The starting design was an antibody Fv against tail protein X from Pseudomonadota. All structures and outcomes here were predicted computationally, and none was tested experimentally.

Target: MTKRDPINYRVRNGERLDQIIYRHYDIKSDELSDILEFIYVSNPHLAAIKQPFKTPLTIFLPSLPELVKSQGVNLWD

Starting design: VH: DVQLQESGPGLVKPSQSLSLTCTVTGYFSPSNYLWNWIRQFPGNKLEWMGYILNSRLFAYNPSLKSRISITRDTSKNQFFLQLNSVTTEDTATYYCAIRRRASEYWGQGTLVTVSA VL: DIVLTQSPTIMSVSPGEKVTLTCSASSSIIPFQLYWYQQKPGSSPKVWIYSTSNLASGVPARFSGSGSGTSYSLTISSMEAEDAASYFCLQMYTPPFTFGGGTKLELK

Modelled complex:
Amino acid sequence: MTKRDPINYRVRNGERLDQIIYRHYDIKSDELSDILEFIYVSNPHLAAIKQPFKTPLTIFLPSLPELVKSQGVNLWD
Amino acid sequence: DVQLQESGPGLVKPSQSLSLTCTVTGYFSPSNYLWNWIRQFPGNKLEWMGYILNSRLFAYNPSLKSRISITRDTSKNQFFLQLNSVTTEDTATYYCAIRRRASEYWGQGTLVTVSA
Amino acid sequence: DIVLTQSPTIMSVSPGEKVTLTCSASSSIIPFQLYWYQQKPGSSPKVWIYSTSNLASGVPARFSGSGSGTSYSLTISSMEAEDAASYFCLQMYTPPFTFGGGTKLELK
């Protein structure tokens, strides 16, 4: 999986953002936190929206930036 | 509550490196902010240079990729720009900016002039 | 790279007039990723409208934003002196993130 095109995703009622991310991007669990924050930066309107999501809601799923692979350390900051 | 301040030399000679520091103060958790450098040329054109997020996610403008490095020091709430092999075309006001969700903070900017 | 075109470079309007600033993208973008910034001389840019239509904190209600696809606009329903500034659009849809060239809005 070298690249995902950006899409405008229509959320289904009851979905959570982590479910959408795992399904769309095929990422590892230790990458989820960074990708979540990138999605929030890419979707400022989500800051005020509770999960699980209610319809109608559309979110932008960007192409992912470059990731530096962790050497087994999963520390915040 | 959150303030950003750019610092570094205001004059750099061609072919040398430009090094800037952004210092963040106030009540601030350094995780989960997108840390950007942006520059504004004479004539007001703005250019996004690159970002870093959580020391793991980064992107550089392809026009700068061979010359740019963005790093951070979380122990001092500092984040750095290095731009190598500068020319007079790199003369600009340089801003640091941080962003998390709907919150966005910019520094005041620092003018860097590249001149012989 | 997505090019954002803002024309004209300078626009002069009288107090009370409706103002529409435009931002045209070279290819279709997602409205969530279109931002507007206001910049006054001597100051850094400030986010003014995020995600096409949401006003940033402290922005007067006379401002609004709209658009989709390749065409976006910022509207001031009634021009006031404090609105004189440069306005830039930004796309964060796909890297490299790019700004429009800006429109300087002047009071007549």
């Amino acid at each position: 999986m070298t690249k995902r095109d950006p899409i405008n995703y229509r959320v289904r009622n009851g979905e959570r953002l982590d479910q959408i991310i795992y399904r769309h991007y095929d990422i590892k669990s230790d990458e989820l936190s960074d990708i979540l924050e990138f999605i929030y930066v890419s979707n400022p309107h989500l800051a005020a929206i509770k999960q699980p999501f209610k319809t109608p809601l559309t979110i932008f799923l960007p192409s992912l930036p470059e990731l530096v692979k962790s050497q087994g350390v999963n520390l915040w900051d | 509550d959150v303030q950003l301040q750019e610092s570094g030399p205001g004059l750099v000679k061609p072919s040398q490196s430009l090094s800037l520091t952004c210092t963040v103060t106030g009540y601030f958790s350094p995780s989960n902010y997108l840390w950007n450098w942006i520059r504004q040329f004479p004539g007001n054109k703005l250019e996004w240079m690159g970002y870093i997020l959580n020391s793991r996610l980064f992107a550089y403008n392809p026009s700068l990729k061979s010359r740019i490095s963005i790093t951070r020091d979380t122990s001092k709430n500092q984040f750095f720009l290095q731009l190598n092999s500068v020319t007079t075309e790199d003369t600009a006001t340089y801003y640091c900016a941080i962003r998390r969700r709907a919150s966005e903070y910019w520094g005041q900017g620092t003018l860097v002039t590249v001149s012989a | 790279d997505i090019v954002l075109t803002q024309s004209p470079t300078i626009m002069s309007v009288s107090p009370g007039e409706k103002v529409t600033l435009t931002c045209s993208a070279s290819s279709s973008i997602i409205p969530f990723q279109l931002y507007w910034y206001q910049q006054k001389p001597g100051s850094s840019p400030k986010v003014w409208i995020y995600s096409t239509s949401n006003l940033a904190s402290g922005v007067p209600a006379r401002f609004s934003g709209s658009g989709s696809g390749t065409s976006y606009s910022l509207t001031i329903s009634s021009m006031e002196a404090e609105d004189a500034a440069s306005y830039f659009c930004l796309q964060m849809y796909t890297p490299p993130f790019t700004f429009g060239g800006g429109t300087k809005l002047e009071l007549k």

Numbering is sequential along each chain. Binder residues are marked HC (heavy chain) or LC (light chain), and unmarked residues belong to the target.

The heavy chain lay against the target's helical residues D34, E37, F38 and V41, with HC R56 and HC R101 forming salt bridges to D34 and E37, respectively. CDR-H2 also followed a target loop, where HC F58 and HC R56 made backbone hydrogen bonds to E66 and V68. The light chain gathered around F60, on a strand.

## Mutant 1

Judged against the starting design, HC N32G and A59N with LC I30S and M92V conferred improved predicted binding. Both CDR1 mutations reduced contact: HC G32 gave up packing against E37, and LC S30 left F60 and only grazed N8. HC N59 came just within reach of P65, LC V92 stayed marginal to F60, and HC F58 picked up L67. These changes did not clearly explain the gain. The mutant became the parent, the best design so far and the base for further mutations.

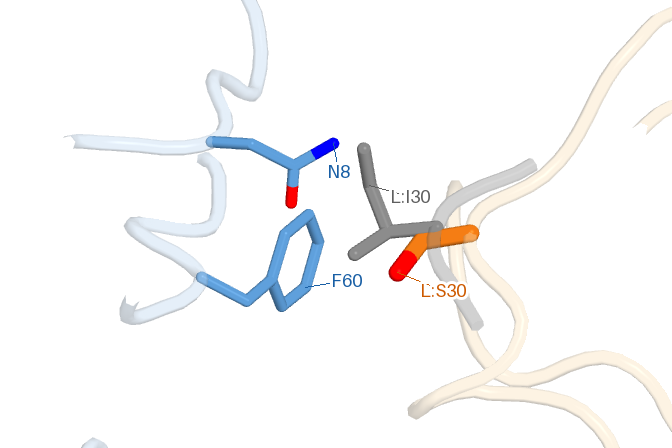
LC I30S beside target N8 and F60, with the old side chain gray, the new one orange and target residues blue. Dashes in these pictures mark polar contacts in a single prediction; the discussion ignores those that don't recur across predictions.

## Mutant 2

The HC R99G mutant was a stronger predicted binder than the parent. This CDR-H3 arginine had only brushed V41, and glycine made no lasting contact. Its neighbors gained: HC R100 settled against V41 and P44, and HC R101 hydrogen-bonded to S42. Removing a bulky, little-used side chain may have let the loop sit better, even though HC L34 lost F38, HC F58 lost L67 and LC F32 lost H45. The mutation was kept.

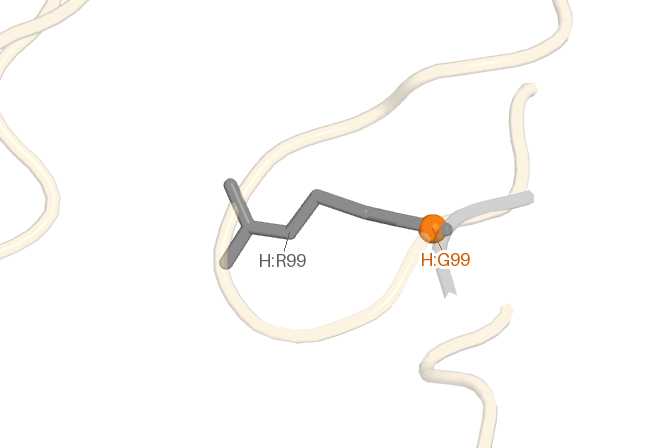
HC R99G, with the old binder laid onto the new pose and no target residue close enough to draw.

## Mutant 3

Introducing LC F32L gave no appreciable shift in predicted binding. Phenylalanine and leucine both just skimmed N8 from CDR-L1, so the aromatic ring seemed dispensable. HC N54 gained a hydrogen bond to D34 without changing the outcome, and the parent stayed.

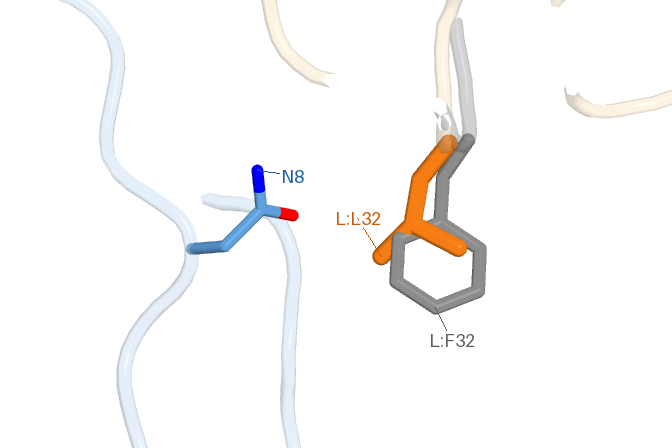
LC F32L near target N8.

## Mutant 4

HC L53G was predicted to lower binding. The CDR-H2 leucine had rested against E37 and F38, whereas glycine held no contact, and HC R101 also lost P62. Leucine can cover both an aromatic ring and the aliphatic part of a glutamate, so removing it probably left that helical surface exposed. The mutation was dropped.

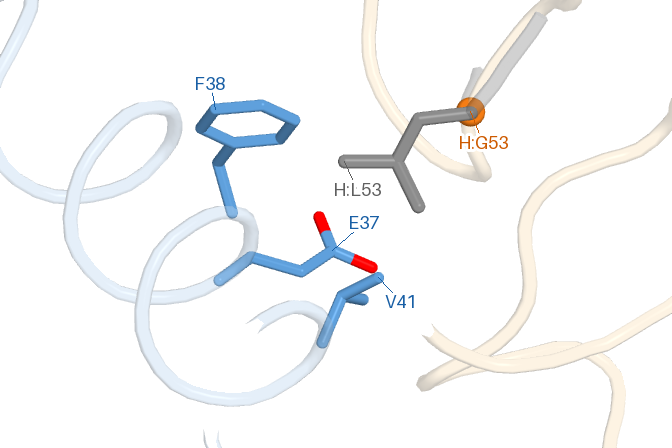
HC L53G with target E37, F38 and V41.

## Mutant 5

Carrying HC Y33L, W35L, R100G and R101L, the Fv was predicted to bind more strongly than the parent. HC R101 had hydrogen-bonded to S42 and lain against S42, F60 and P62. Leucine gave up the bond and P62 but added F38, spanning the two target phenylalanines, a setting that plausibly suited a nonpolar side chain better than a charged one.

HC G100 lost the arginine's packing on V41 and P44. In CDR-H1, HC L33 remained peripheral to V41 and HC L35 stayed off the target. No mutation was isolated, and all four passed into the new parent.

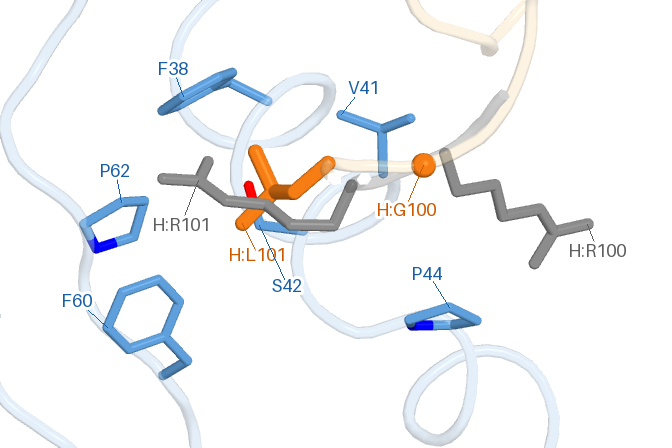
HC R101L and R100G with target F38, V41, S42, P44, F60 and P62.

## Mutant 6

Against the parent, HC L33F, Y51V and N54V with LC P95I conferred greatly diminished predicted binding. In CDR-H2, HC V51 could not reach F38 and P65 as tyrosine had, and HC V54 lacked the amide that had hydrogen-bonded to E37. Either loss could have mattered. HC F33 still only grazed V41, LC I95 lost a faint contact with S63, and new packing of HC N59 on P65 did not compensate. None was retained.

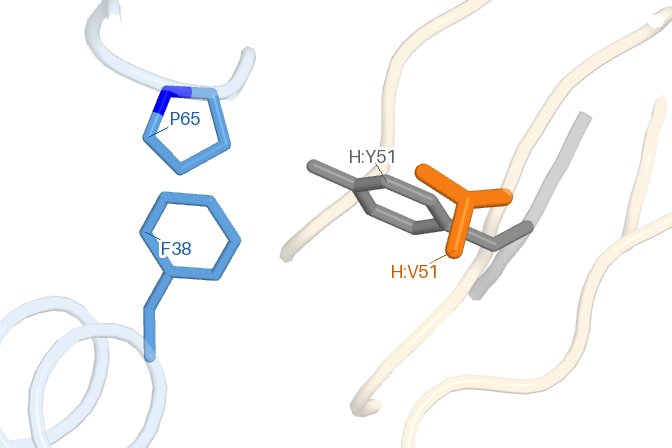
HC Y51V with target F38 and P65.

## Mutant 7

The mutant combining HC G32L, N59I and L101I with LC F32S was a far weaker predicted binder than the parent. It could not be placed reliably on the target, so its contacts were unknown. Of the replaced residues, only HC L101 had been well engaged. Isoleucine branches closer to the backbone and might have fitted poorly between F38 and F60, though extra bulk at HC 32, near E37 and V41, was another possibility. The parent was kept.

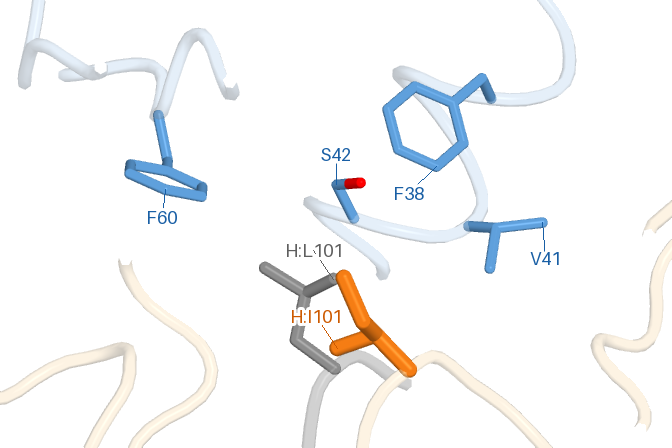
HC L101I with target F38, V41, S42 and F60.

## Mutant 8

Introducing HC L101V with LC F32I and Q33F brought a steep decline in predicted binding. Again no dependable pose emerged. Valine might have been too short to span F38 and F60. LC Q33 had hydrogen-bonded to N8 while resting on F60, and a phenylalanine side chain could not make that bond. The effects could not be separated, and the set was discarded.

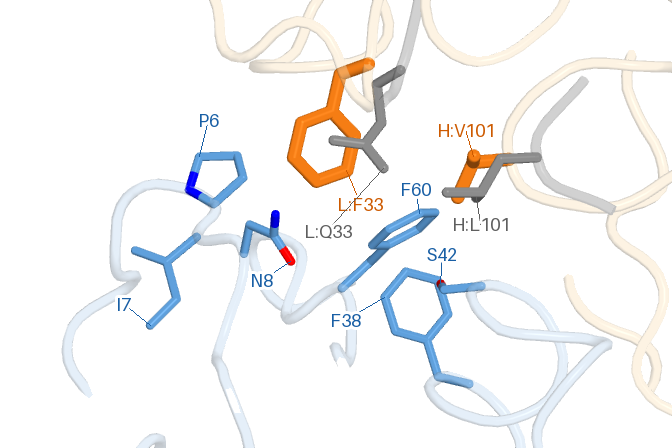
HC L101V and LC Q33F with target P6, I7, N8, F38, S42 and F60.

## Mutant 9

HC G99H and L101N with LC S30A and F32Y were predicted to lower binding sharply. HC N101 left F38, S42 and F60 for P44, consistent with a polar amide being ill suited to the aromatic site. LC A30 lacked the hydroxyl that had bonded to N8 in the parent, and LC Q33 lost its bond to N8 too. HC H99 and LC Y32 found no stable contact, and HC L53 came off V41. A new salt bridge from HC K65 to E66 did not make up the difference, and the parent stayed.

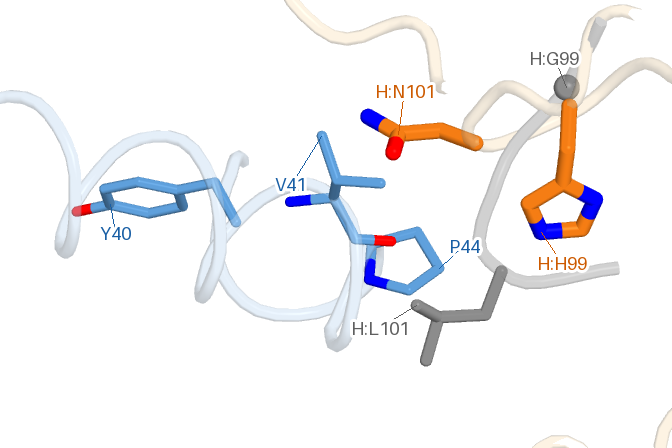
HC L101N and G99H with target Y40, V41 and P44, the old binder laid onto the new pose.

## Mutant 10

Carrying LC P31T, F32L and P95S, the Fv was predicted to bind about as well as the parent. LC 31 was off the target either way, LC L32 skimmed N8 as phenylalanine had, and LC S95 lost only a marginal contact with S63. HC N59 gained packing on P65. These edge positions appeared tolerant, but the mutations were not carried forward.

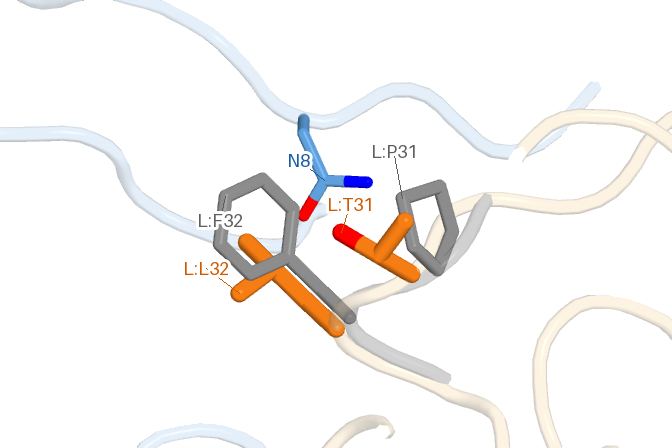
LC F32L and P31T near target N8.

## Mutant 11

Relative to the parent, HC Y51L, G99S, G100D and L101Q conferred much poorer predicted binding. The pose was too uncertain to read. The set replaced two residues that had covered F38, HC Y51 and L101, and put a charge at HC 100, beside nonpolar V41. A poorer match to this hydrophobic surface was a plausible cause, and the mutant was set aside.

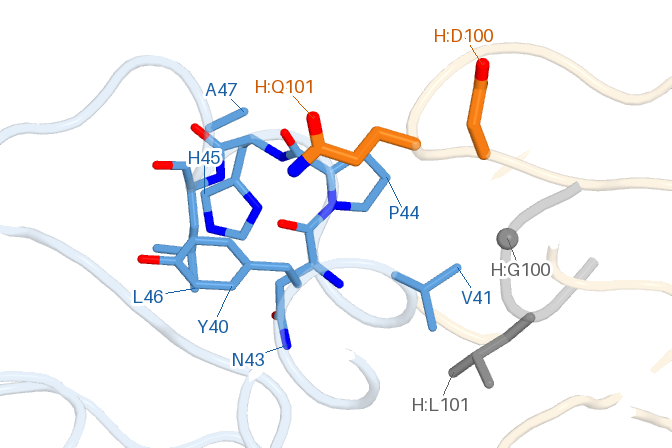
HC L101Q and G100D laid onto the parent's pose, with target Y40, V41, N43, P44, H45, L46 and A47.

## Mutant 12

The HC L34G, L57K, G100P and L101R mutant was a much weaker predicted binder than the parent. No trustworthy pose was found. All three leucines had touched F38, with HC L34 also covering V41 and HC L57 reaching D34, P65 and L67. Replacing them with glycine or charged residues probably dismantled the hydrophobic center, while proline might have constrained CDR-H3. Earlier parents had bound with HC R101 in the predictions, so arginine alone could not be blamed. Nothing was kept.

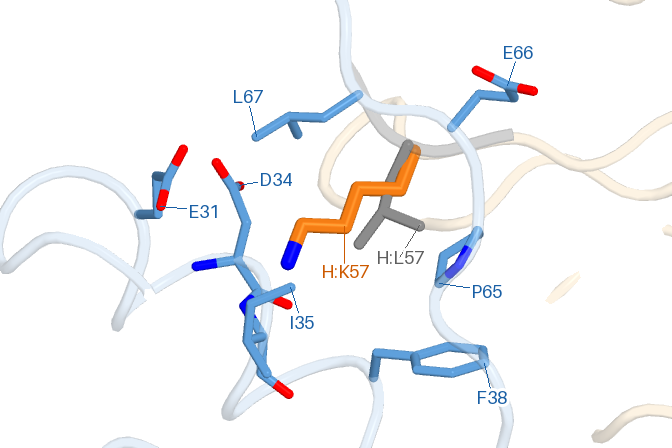
HC L57K laid onto the parent's pose, with target E31, D34, I35, F38, P65, E66 and L67.

## Mutant 13

Introducing HC G32N and F58V with LC Y93L gave a decline in predicted binding. HC V58 kept the backbone bond to E66 and the contact with V68, but no longer lay against E66. LC L93 still covered P6 and F60 from CDR-L3, and the restored HC N32 only brushed V41. The pose shifted and HC L57 lost F38, suggesting a cost beyond the mutated sites. The parent was retained.

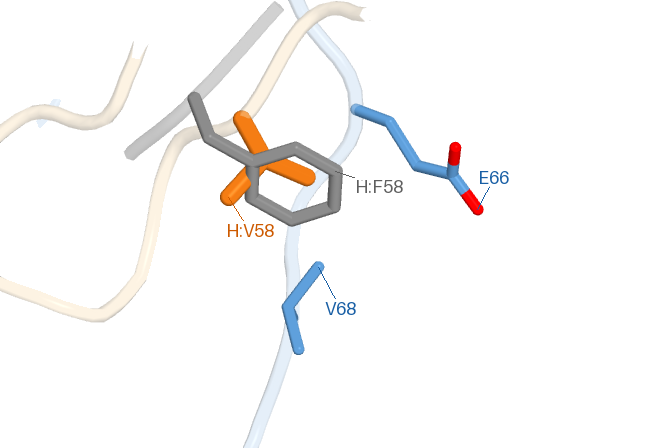
HC F58V with target E66 and V68.

## Mutant 14

HC L33F, Y51T, R56K and F58E were predicted to reduce binding. HC K56 kept the backbone bond to V68 but lost the salt bridge to D34, so positive charge alone did not appear sufficient for that pairing. HC E58 kept its backbone bond to E66 but stopped packing against it, perhaps through charge repulsion. HC T51 lost F38 and P65, and HC F33 stayed marginal. New contacts of HC S31 with Y40 and HC N59 with P65 did not offset this, and the set was dropped.

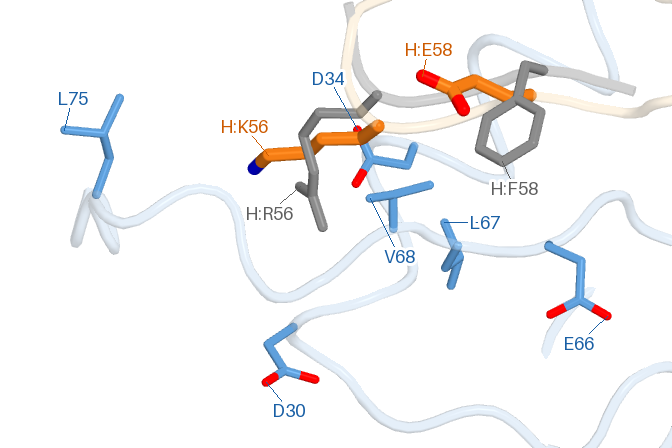
HC R56K and F58E with target D30, D34, E66, L67, V68 and L75.

## Mutant 15

Carrying HC S29I with LC F32L and F97L, the Fv was a stronger predicted binder than the parent. LC L32 now sat firmly against N8, while HC 29 and LC 97 were off the target before and after, and HC Y51 lost P65. LC F32L had made no difference alone on an earlier parent or as part of mutant 10. The other mutations may therefore have helped indirectly, but the contacts did not show how. All three were kept.

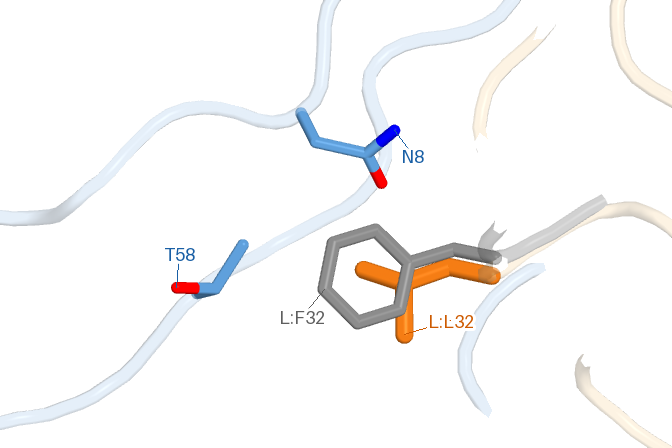
LC F32L with target N8 and T58.

## The resulting design

Mutant 15 was the best overall, with a confidently modelled interface and far better predicted binding than the start. It carried HC S29I, N32G, Y33L, W35L, A59N, R99G, R100G and R101L, plus LC I30S, F32L, M92V and F97L.

Final design: VH: DVQLQESGPGLVKPSQSLSLTCTVTGYFIPSGLLLNWIRQFPGNKLEWMGYILNSRLFNYNPSLKSRISITRDTSKNQFFLQLNSVTTEDTATYYCAIGGLASEYWGQGTLVTVSA VL: DIVLTQSPTIMSVSPGEKVTLTCSASSSISPLQLYWYQQKPGSSPKVWIYSTSNLASGVPARFSGSGSGTSYSLTISSMEAEDAASYFCLQVYTPPLTFGGGTKLELK

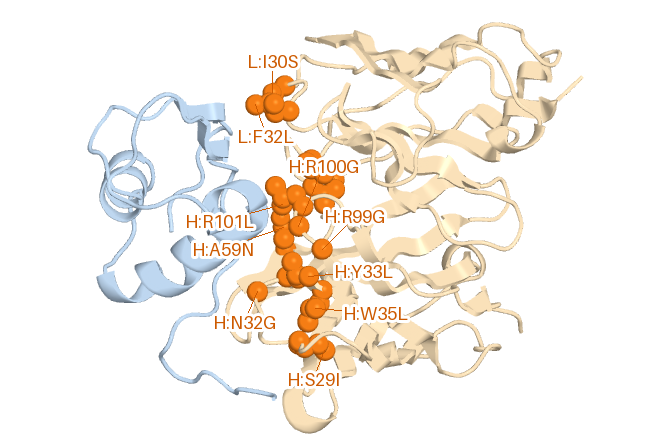
The final complex, with the target pale blue, the binder pale orange and side chains that differ from the start as orange spheres.

The predictions favored hydrophobic cover over target F38, V41 and F60, supplied by leucines at HC 34, 53, 57 and 101 and tyrosines at HC 51 and LC 93. Of these, only HC L53 was tested alone. Around that center they favored polar partners: HC R56 for D34, HC N54 for D34 and E37, and LC S30 and Q33 for N8. Along the target loop, they favored backbone pairing to E66 and V68, with an aromatic side chain at HC 58.

Glycine was preferred to arginine at HC 99, and was accommodated at HC 32 and 100. The changes to avoid, judged mostly from combined mutations, were shortening the side chains over F38, replacing HC L101 with polar or beta-branched residues, and removing the partners of D34, E37 and N8.